Variants of a nanobody directed at a Bacteroidota RNA-binding protein

The target was an RNA-binding protein from Bacteroidota, or possibly one domain of it: MGSYSIGEALNLLLERSKWKPKVTELRMREEWEAITSKTIAKYTRDVKLQNGVLTIYTDVAPLKQELFFGKEQLIRNINEYFKEMVVNDIVVK

The starting nanobody, numbered sequentially along its chain, was: QLQLVESGGGLVQAGGSMRLSCAASRNAPLIWAGWHRQAPGKQRELVAKIELDDPVYADSVKGRFTISRDNTKNTVYLQMNSLKVEDTAVYYCAAAEGLFEPPYWGQGTQVTVSS

Predicted starting complex, target first:
Amino acid sequence: MGSYSIGEALNLLLERSKWKPKVTELRMREEWEAITSKTIAKYTRDVKLQNGVLTIYTDVAPLKQELFFGKEQLIRNINEYFKEMVVNDIVVK
Amino acid sequence: QLQLVESGGGLVQAGGSMRLSCAASRNAPLIWAGWHRQAPGKQRELVAKIELDDPVYADSVKGRFTISRDNTKNTVYLQMNSLKVEDTAVYYCAAAEGLFEPPYWGQGTQVTVSS
Repeated sequence: MGSYSIGEALNLLLERSKWKPKVTELRMREEWEAITSKTIAKYTRDVKLQNGVLTIYTDVAPLKQELFFGKEQLIRNINEYFKEMVVNDIVVK
Repeated sequence: QLQLVESGGGLVQAGGSMRLSCAASRNAPLIWAGWHRQAPGKQRELVAKIELDDPVYADSVKGRFTISRDNTKNTVYLQMNSLKVEDTAVYYCAAAEGLFEPPYWGQGTQVTVSS
């Protein structure tokens, strides 16, 4: 069982932090139906996650309105799904 | 305050048909409306709903049940055909004014399918 210096531990954390946002975005995309619903997933063209901001793309005006008005609850649902704070804001385009 | 009033339940022979109705107490812009059911000793489960004008069905009822909505009467219907004993449950109407808002629930109506 090895040990790490403070510098080595910091480098490992930095390397994981480079890839974690990309993995989270991929999981967001792949698991979107499970996170939300069949109907929401059906009408979602794409999702992108950058700097804690989730952008949801949809061409369906009623869905845009519901995502906007419900974004605080959706953020909670997503973060509960991932069991950590991965999203702090939602933008609907 | 929105209230949902269910009707149409009762006793029916296996293979038979029944239509449930759920009337809303006022004209409200319901984002989704539908039906859940709970058999004794089981958890409440989704049966069918209309969400953003799309019908969604549980696998166990696809092809046998049809959900529809009459906006002029603020009423949602569940047409149940080819009923089976395992469809026996209390059926609850549910609806919501927002996609992420808590639903309103009806009182439930008993559906009993006898062999």

All structures and binding outcomes were computational predictions, not measurements.

Aspartate in place of the binder's Val56, with methionine in place of Leu99, seemed to enhance predicted affinity. In CDR2, Val56 had only grazed target Thr39, and Asp56 found no steady partner. In CDR3, Met99 lost a backbone hydrogen bond to target Glu66 but still lay against Ile40 and Glu66, and its longer, flexible chain also met Leu67. Binder Trp32 gained a hydrogen bond to Glu66. Neither mutation could be credited alone, and both were carried forward in the incumbent, the best design so far.

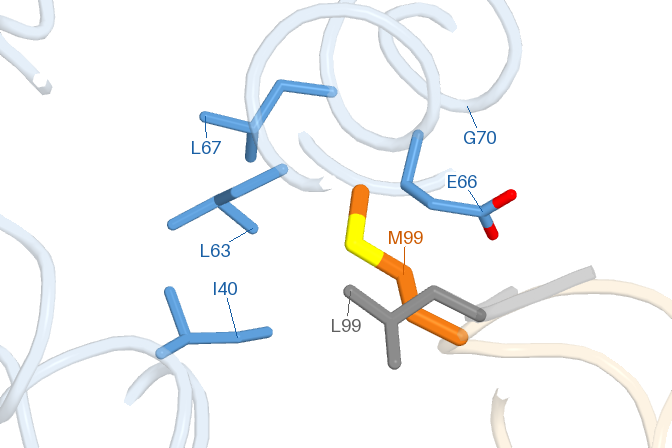
Methionine (orange) in place of Leu99 (gray), with target Ile40, Glu66 and Leu67 (blue). The close-ups each come from a single predicted structure, whose polar contacts are dashed; some don't hold up in repeat predictions, and the text doesn't count them.

For the binder carrying tyrosine in place of Asp54 and lysine in place of Glu97, predicted association was about on par with the incumbent, which was retained. Tyr54 gave up a CDR2 salt bridge to target Lys42 but stayed against Tyr43, where aromatic contact may have compensated. Position 97 in CDR3 only brushed target Glu66, whichever charge it bore.

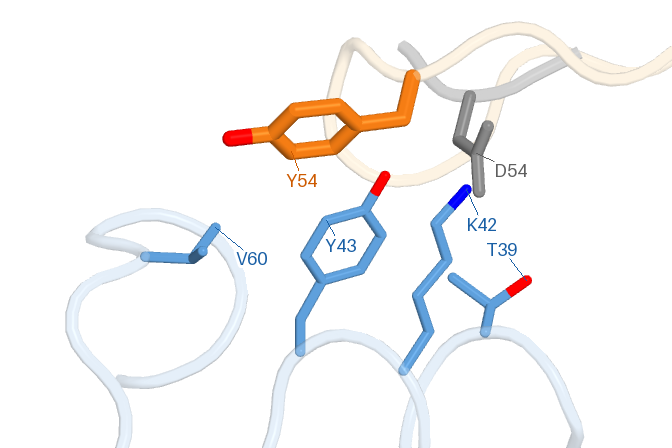
Tyrosine in place of Asp54, near target Lys42 and Tyr43.

With asparagine in place of Leu52 and leucine in place of Phe100, modelled affinity fell sharply. Leu52 in CDR2 had rested against target Thr39, Pro62 and Leu63, and Phe100 in CDR3 against Ile40, Gln73 and Leu74. No reliable binding mode emerged, plausibly because a polar amide and a smaller side chain covered these largely nonpolar helical surfaces poorly.

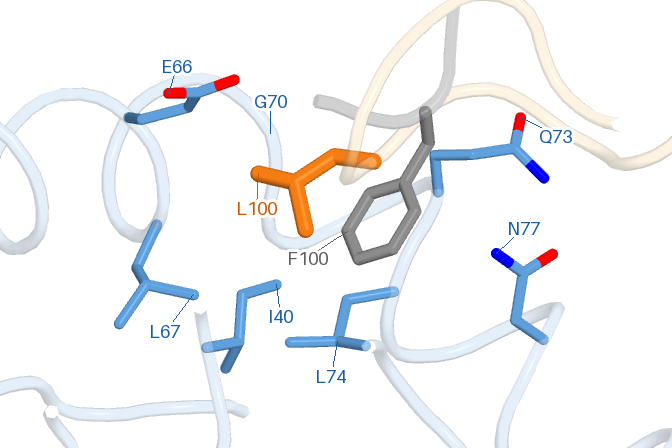
Leucine in place of Phe100, among target Ile40, Leu67, Gln73 and Leu74.

The result for phenylalanine in place of Met99 and leucine in place of Phe100 was that predicted binding deteriorated. The binder shifted, with Phe99 spreading onto target Thr39, Tyr43, Pro62 and Leu63, while Leu100 kept Ile40 but left Gln73 and Leu74. Binder Glu51 gained a salt bridge to target Lys42, but binder Lys49 also approached that positive charge. Moving the aromatic ring one position earlier apparently did not reproduce its former fit.

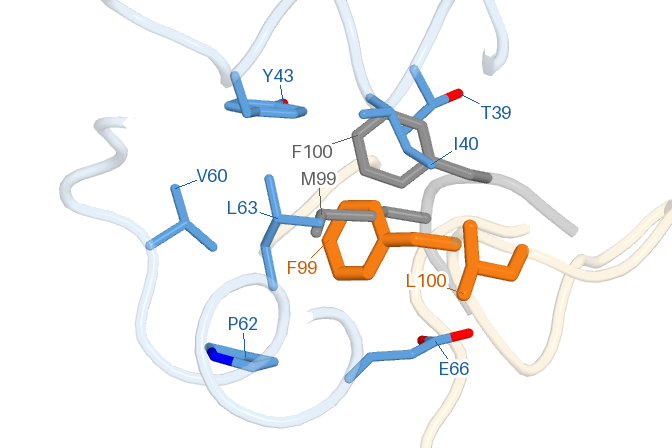
Phenylalanine in place of Met99 and leucine in place of Phe100, near target Ile40, Tyr43 and Glu66, with the old binder laid onto the new pose.

Valine in place of Leu52, with proline in place of Asp56, seemed to diminish predicted affinity greatly. The variant could not be placed on the target with confidence. The shorter valine may have fallen short of target Pro62 and Leu63, and although Asp56 had no steady contact to lose, proline could have distorted CDR2.

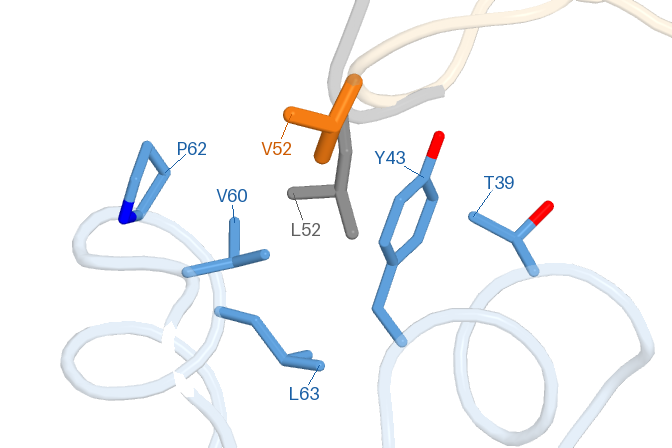
Valine in place of Leu52, near target Thr39, Pro62 and Leu63, with the variant laid onto the earlier pose.

For the binder carrying glutamate in place of Asp56 and valine in place of Phe100, computed association was strongly disfavored relative to the incumbent. Its bound position was uncertain. Glutamate preserved the charge at position 56, so the likelier cause was the loss of the ring that had spanned target Ile40, Gln73 and Leu74.

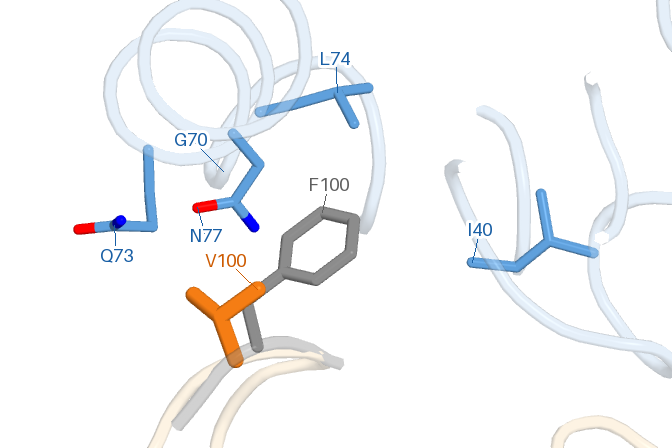
Valine in place of Phe100, beside target Ile40, Gln73 and Leu74.

With arginine in place of Pro29 and leucine in place of Met99, predicted affinity climbed. Pro29 in CDR1 had made no lasting contact, whereas the long, positively charged Arg29 formed a salt bridge with target Glu66. The restored Leu99 recovered its backbone hydrogen bond to that glutamate, from which binder Trp32 withdrew. Binder Glu51 and Asp54 also gained hydrogen bonds to target Ser37 and Thr39, respectively. The charge pairing was a plausible contributor, though it was not tested alone. This variant became the incumbent, differing from the start by Arg29 and Asp56.

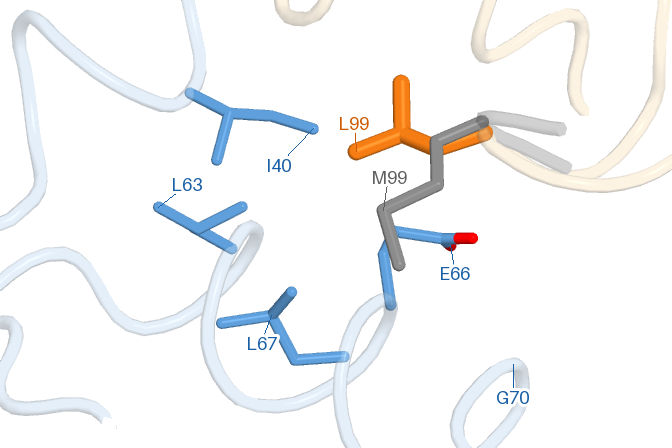
Leucine in place of Met99, with target Ile40, Glu66 and Leu67.

The outcome for asparagine in place of Asp54 and histidine in place of Phe100 was that modelled binding deteriorated severely. No dependable complex was obtained. Neutral asparagine could not keep the salt bridge to target Lys42, and the smaller, more polar histidine probably suited target Ile40, Leu67 and Leu74 less well than phenylalanine.

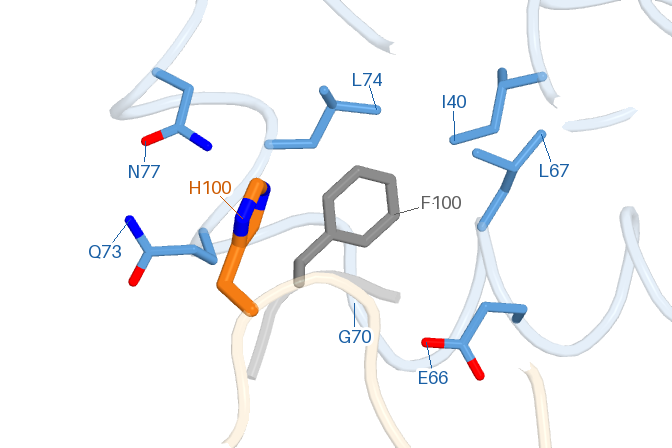
Histidine in place of Phe100, among target Ile40, Leu67 and Leu74.

Tyrosine in place of Asp54, with valine in place of Leu99, seemed to diminish predicted affinity. Tyr54 traded the hydrogen bond to target Thr39 and the salt bridge to Lys42 for contact with Tyr43 and Val60. Val99 still touched target Ile40 and Glu66 but lacked the backbone hydrogen bond. Since Tyr54 had been tolerated earlier, suspicion fell on the shorter valine, although Asp54 now had a hold on Thr39 to lose as well.

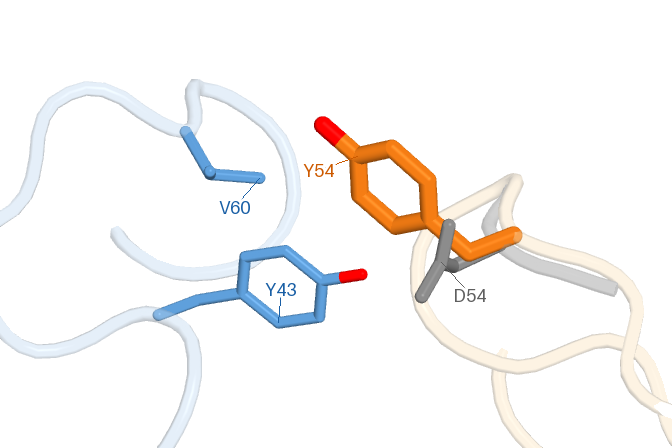
Tyrosine in place of Asp54, near target Tyr43 and Val60, with the old binder laid onto the new pose.

With asparagine in place of Asp56 and valine in place of Leu99, computed affinity dropped steeply. In this incumbent Asp56 formed a salt bridge with target Lys38, whereas the uncharged Asn56 had no stable partner. Val99 retained only target Ile40, and binder Glu51 and Asp54 lost their hydrogen bonds to target Ser37 and Thr39. Loosening CDR2 and CDR3 together may have explained the size of the decline.

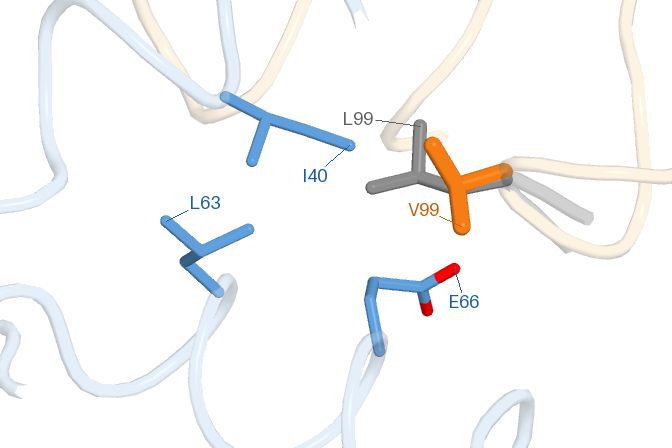
Valine in place of Leu99, beside target Ile40, Leu63 and Glu66.

For the binder carrying leucine in place of Asp54 and tyrosine in place of Phe100, predicted association was heavily disfavored relative to the incumbent. Leu54 lay against target Tyr43, without the polar links to Thr39 and Lys42. Tyr100 kept target Leu74 but lost Ile40, Leu67, Gly70 and Gln73, suggesting that this nonpolar site did not readily accommodate a hydroxyl group.

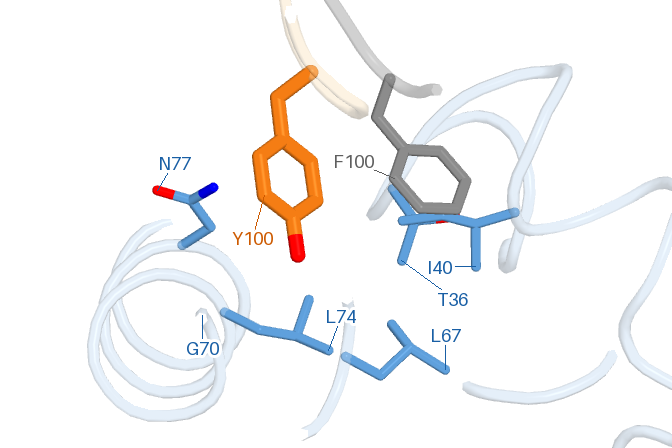
Tyrosine in place of Phe100, near target Ile40, Leu67 and Leu74, with the old binder laid onto the new pose.

The result for proline in place of Ile31 and aspartate in place of Pro102 was that predicted binding improved greatly. Pro31 in CDR1 touched target Glu66, as isoleucine had, and position 102 in CDR3 remained without steady contact. Elsewhere, binder Arg29 settled against target Glu66 and Phe69, Leu52 reached target Tyr43, and Leu99 lost its backbone hydrogen bond. Contacts at the mutated positions did not explain the gain, which may have reflected altered loop shape. Both mutations passed into the new incumbent.

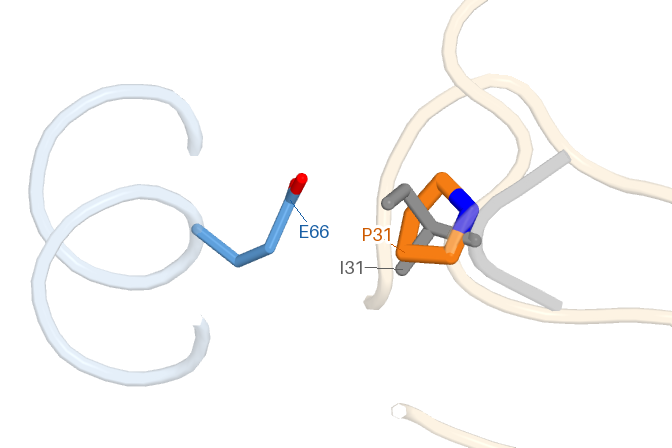
Proline in place of Ile31, next to target Glu66.

Isoleucine in place of Glu51, with proline in place of Leu52, seemed to diminish modelled affinity drastically. No credible arrangement on the target was found. Isoleucine could not supply the hydrogen bond from CDR2 to target Ser37, and proline probably lacked the reach with which leucine had covered target Thr39, Tyr43, Pro62 and Leu63.

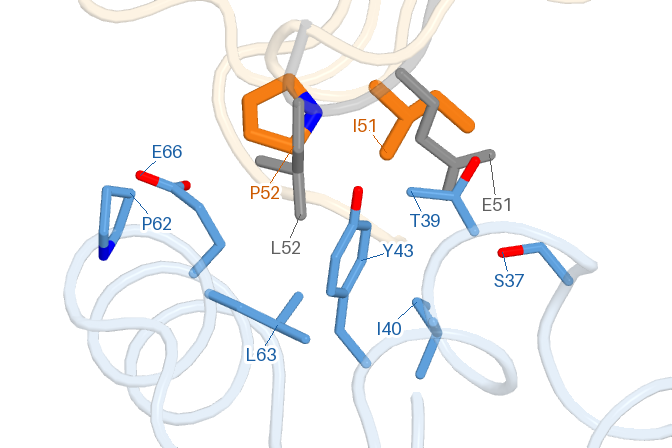
Isoleucine in place of Glu51 and proline in place of Leu52, near target Ser37, Thr39, Tyr43 and Leu63.

With proline in place of Gly98 and methionine in place of Leu99, predicted affinity fell markedly. Gly98 had scarcely met target Glu66; Pro98 reached Phe69 and Gly70, while Met99 held Ile40 and Glu66. The binder shifted, however, breaking the Asp54 hydrogen bond to target Thr39 and the Asp56 salt bridge to target Lys38. Methionine had been accommodated before, so stiffening CDR3 at a flexible glycine was the more probable cause.

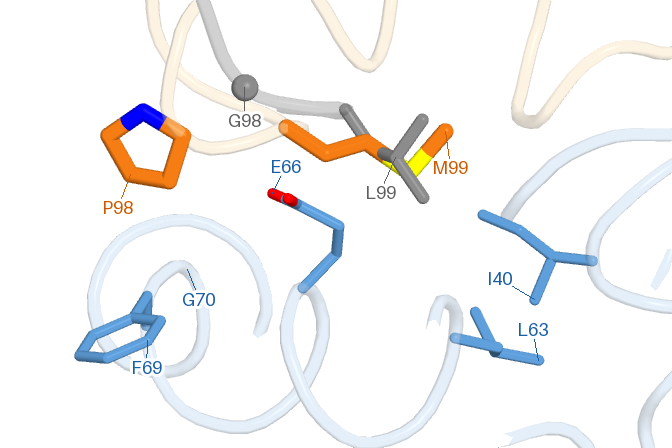
Proline in place of Gly98 and methionine in place of Leu99, with target Ile40, Glu66, Phe69 and Gly70.

For the binder carrying lysine in place of Pro31 and leucine in place of Glu51, computed association was far less favorable than for the incumbent. Lysine might have been expected to pair with target Glu66, but no trustworthy structure emerged. Losing either the constraint of proline or the hydrogen bond from Glu51 to target Ser37 could have been responsible.

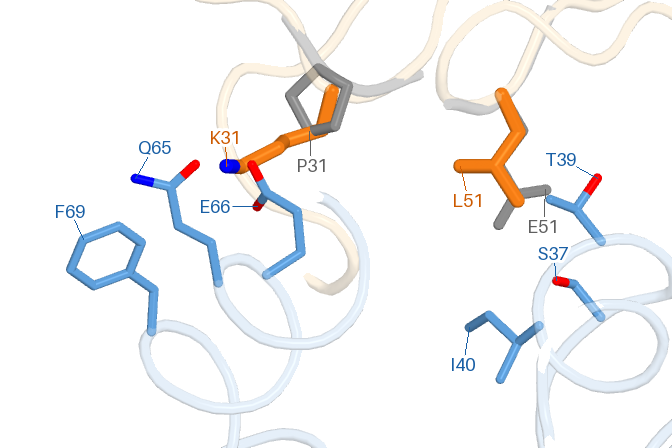
Lysine in place of Pro31 and leucine in place of Glu51, near target Ser37, Thr39 and Glu66, with the variant laid onto the earlier pose.

The outcome for glutamine in place of Leu52 and histidine in place of Phe100 was that predicted binding deteriorated sharply. The binding mode was unresolved. Both mutations added polarity where hydrophobic side chains had covered the target helices, around Leu63 and Leu74 respectively, which presumably made burial more costly.

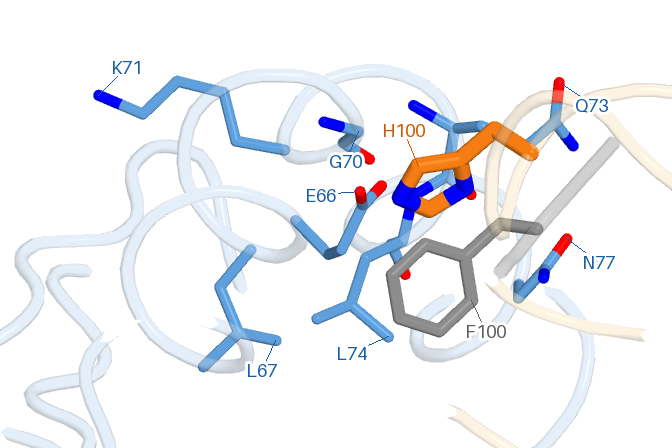
Histidine in place of Phe100, near target Leu67, Gly70 and Leu74, with the variant laid onto the earlier pose.

Tyrosine in place of Glu51, with threonine in place of Asp54, seemed to diminish predicted affinity greatly. No well-defined complex resulted. The two acidic residues had engaged target Ser37, Thr39 and Lys42, and their neutral replacements, differing in both shape and charge, probably matched this polar, basic stretch poorly.

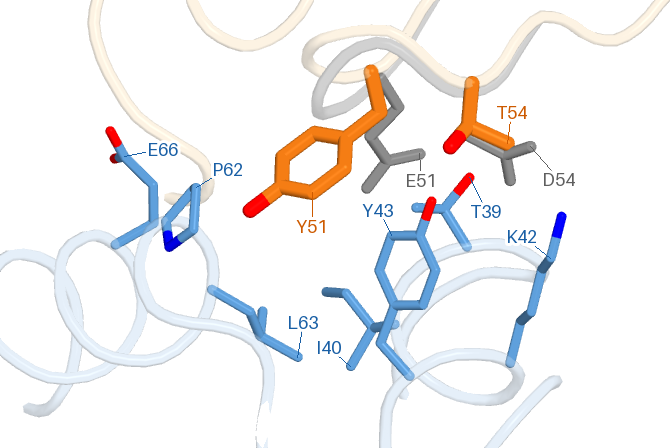
Tyrosine in place of Glu51 and threonine in place of Asp54, near target Thr39, Lys42 and Tyr43, with the variant laid onto the earlier pose.

The best design overall carried arginine in place of Pro29, proline in place of Ile31, and aspartate in place of both Val56 and Pro102. It had a confidently modelled interface and was predicted to bind far better than the starting nanobody. Its sequence was: QLQLVESGGGLVQAGGSMRLSCAASRNARLPWAGWHRQAPGKQRELVAKIELDDPDYADSVKGRFTISRDNTKNTVYLQMNSLKVEDTAVYYCAAAEGLFEDPYWGQGTQVTVSS

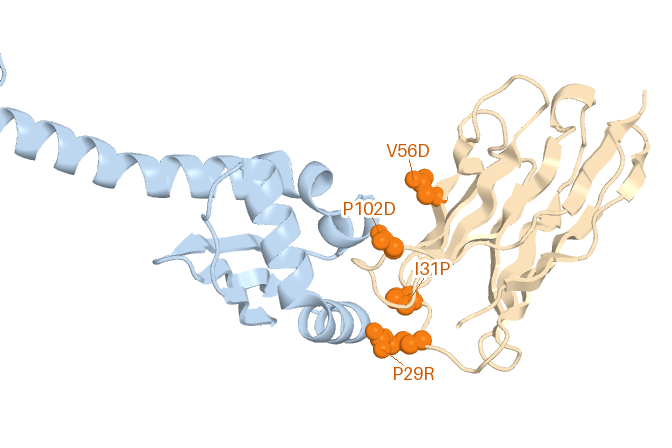
The final complex, with the target pale blue, the binder pale orange and the side chains that differ from the start as orange spheres.

Because mutations came in pairs, preferences at single positions remained inferences. The predictions favored a hydrophobic center on the binder: phenylalanine at 100 against target Ile40, Leu67, Gly70, Gln73 and Leu74; leucine at 52 against target Thr39, Tyr43, Pro62 and Leu63; and leucine, or perhaps methionine, at 99 against target Ile40 and Glu66. Around it they favored complementary polar groups, with binder Arg29 paired with target Glu66, and an acidic CDR2 in which Glu51 met target Ser37, Asp54 met Thr39 and Lys42, and Asp56 met Lys38. Binder Pro31 and Asp102 were favored together, possibly for loop shape.

The predictions argued against smaller or more polar residues at binder positions 52 and 100, valine at 99 and proline at 98. They also generally disfavored removing negative charge from CDR2, although tyrosine at 54 was tolerated in one variant.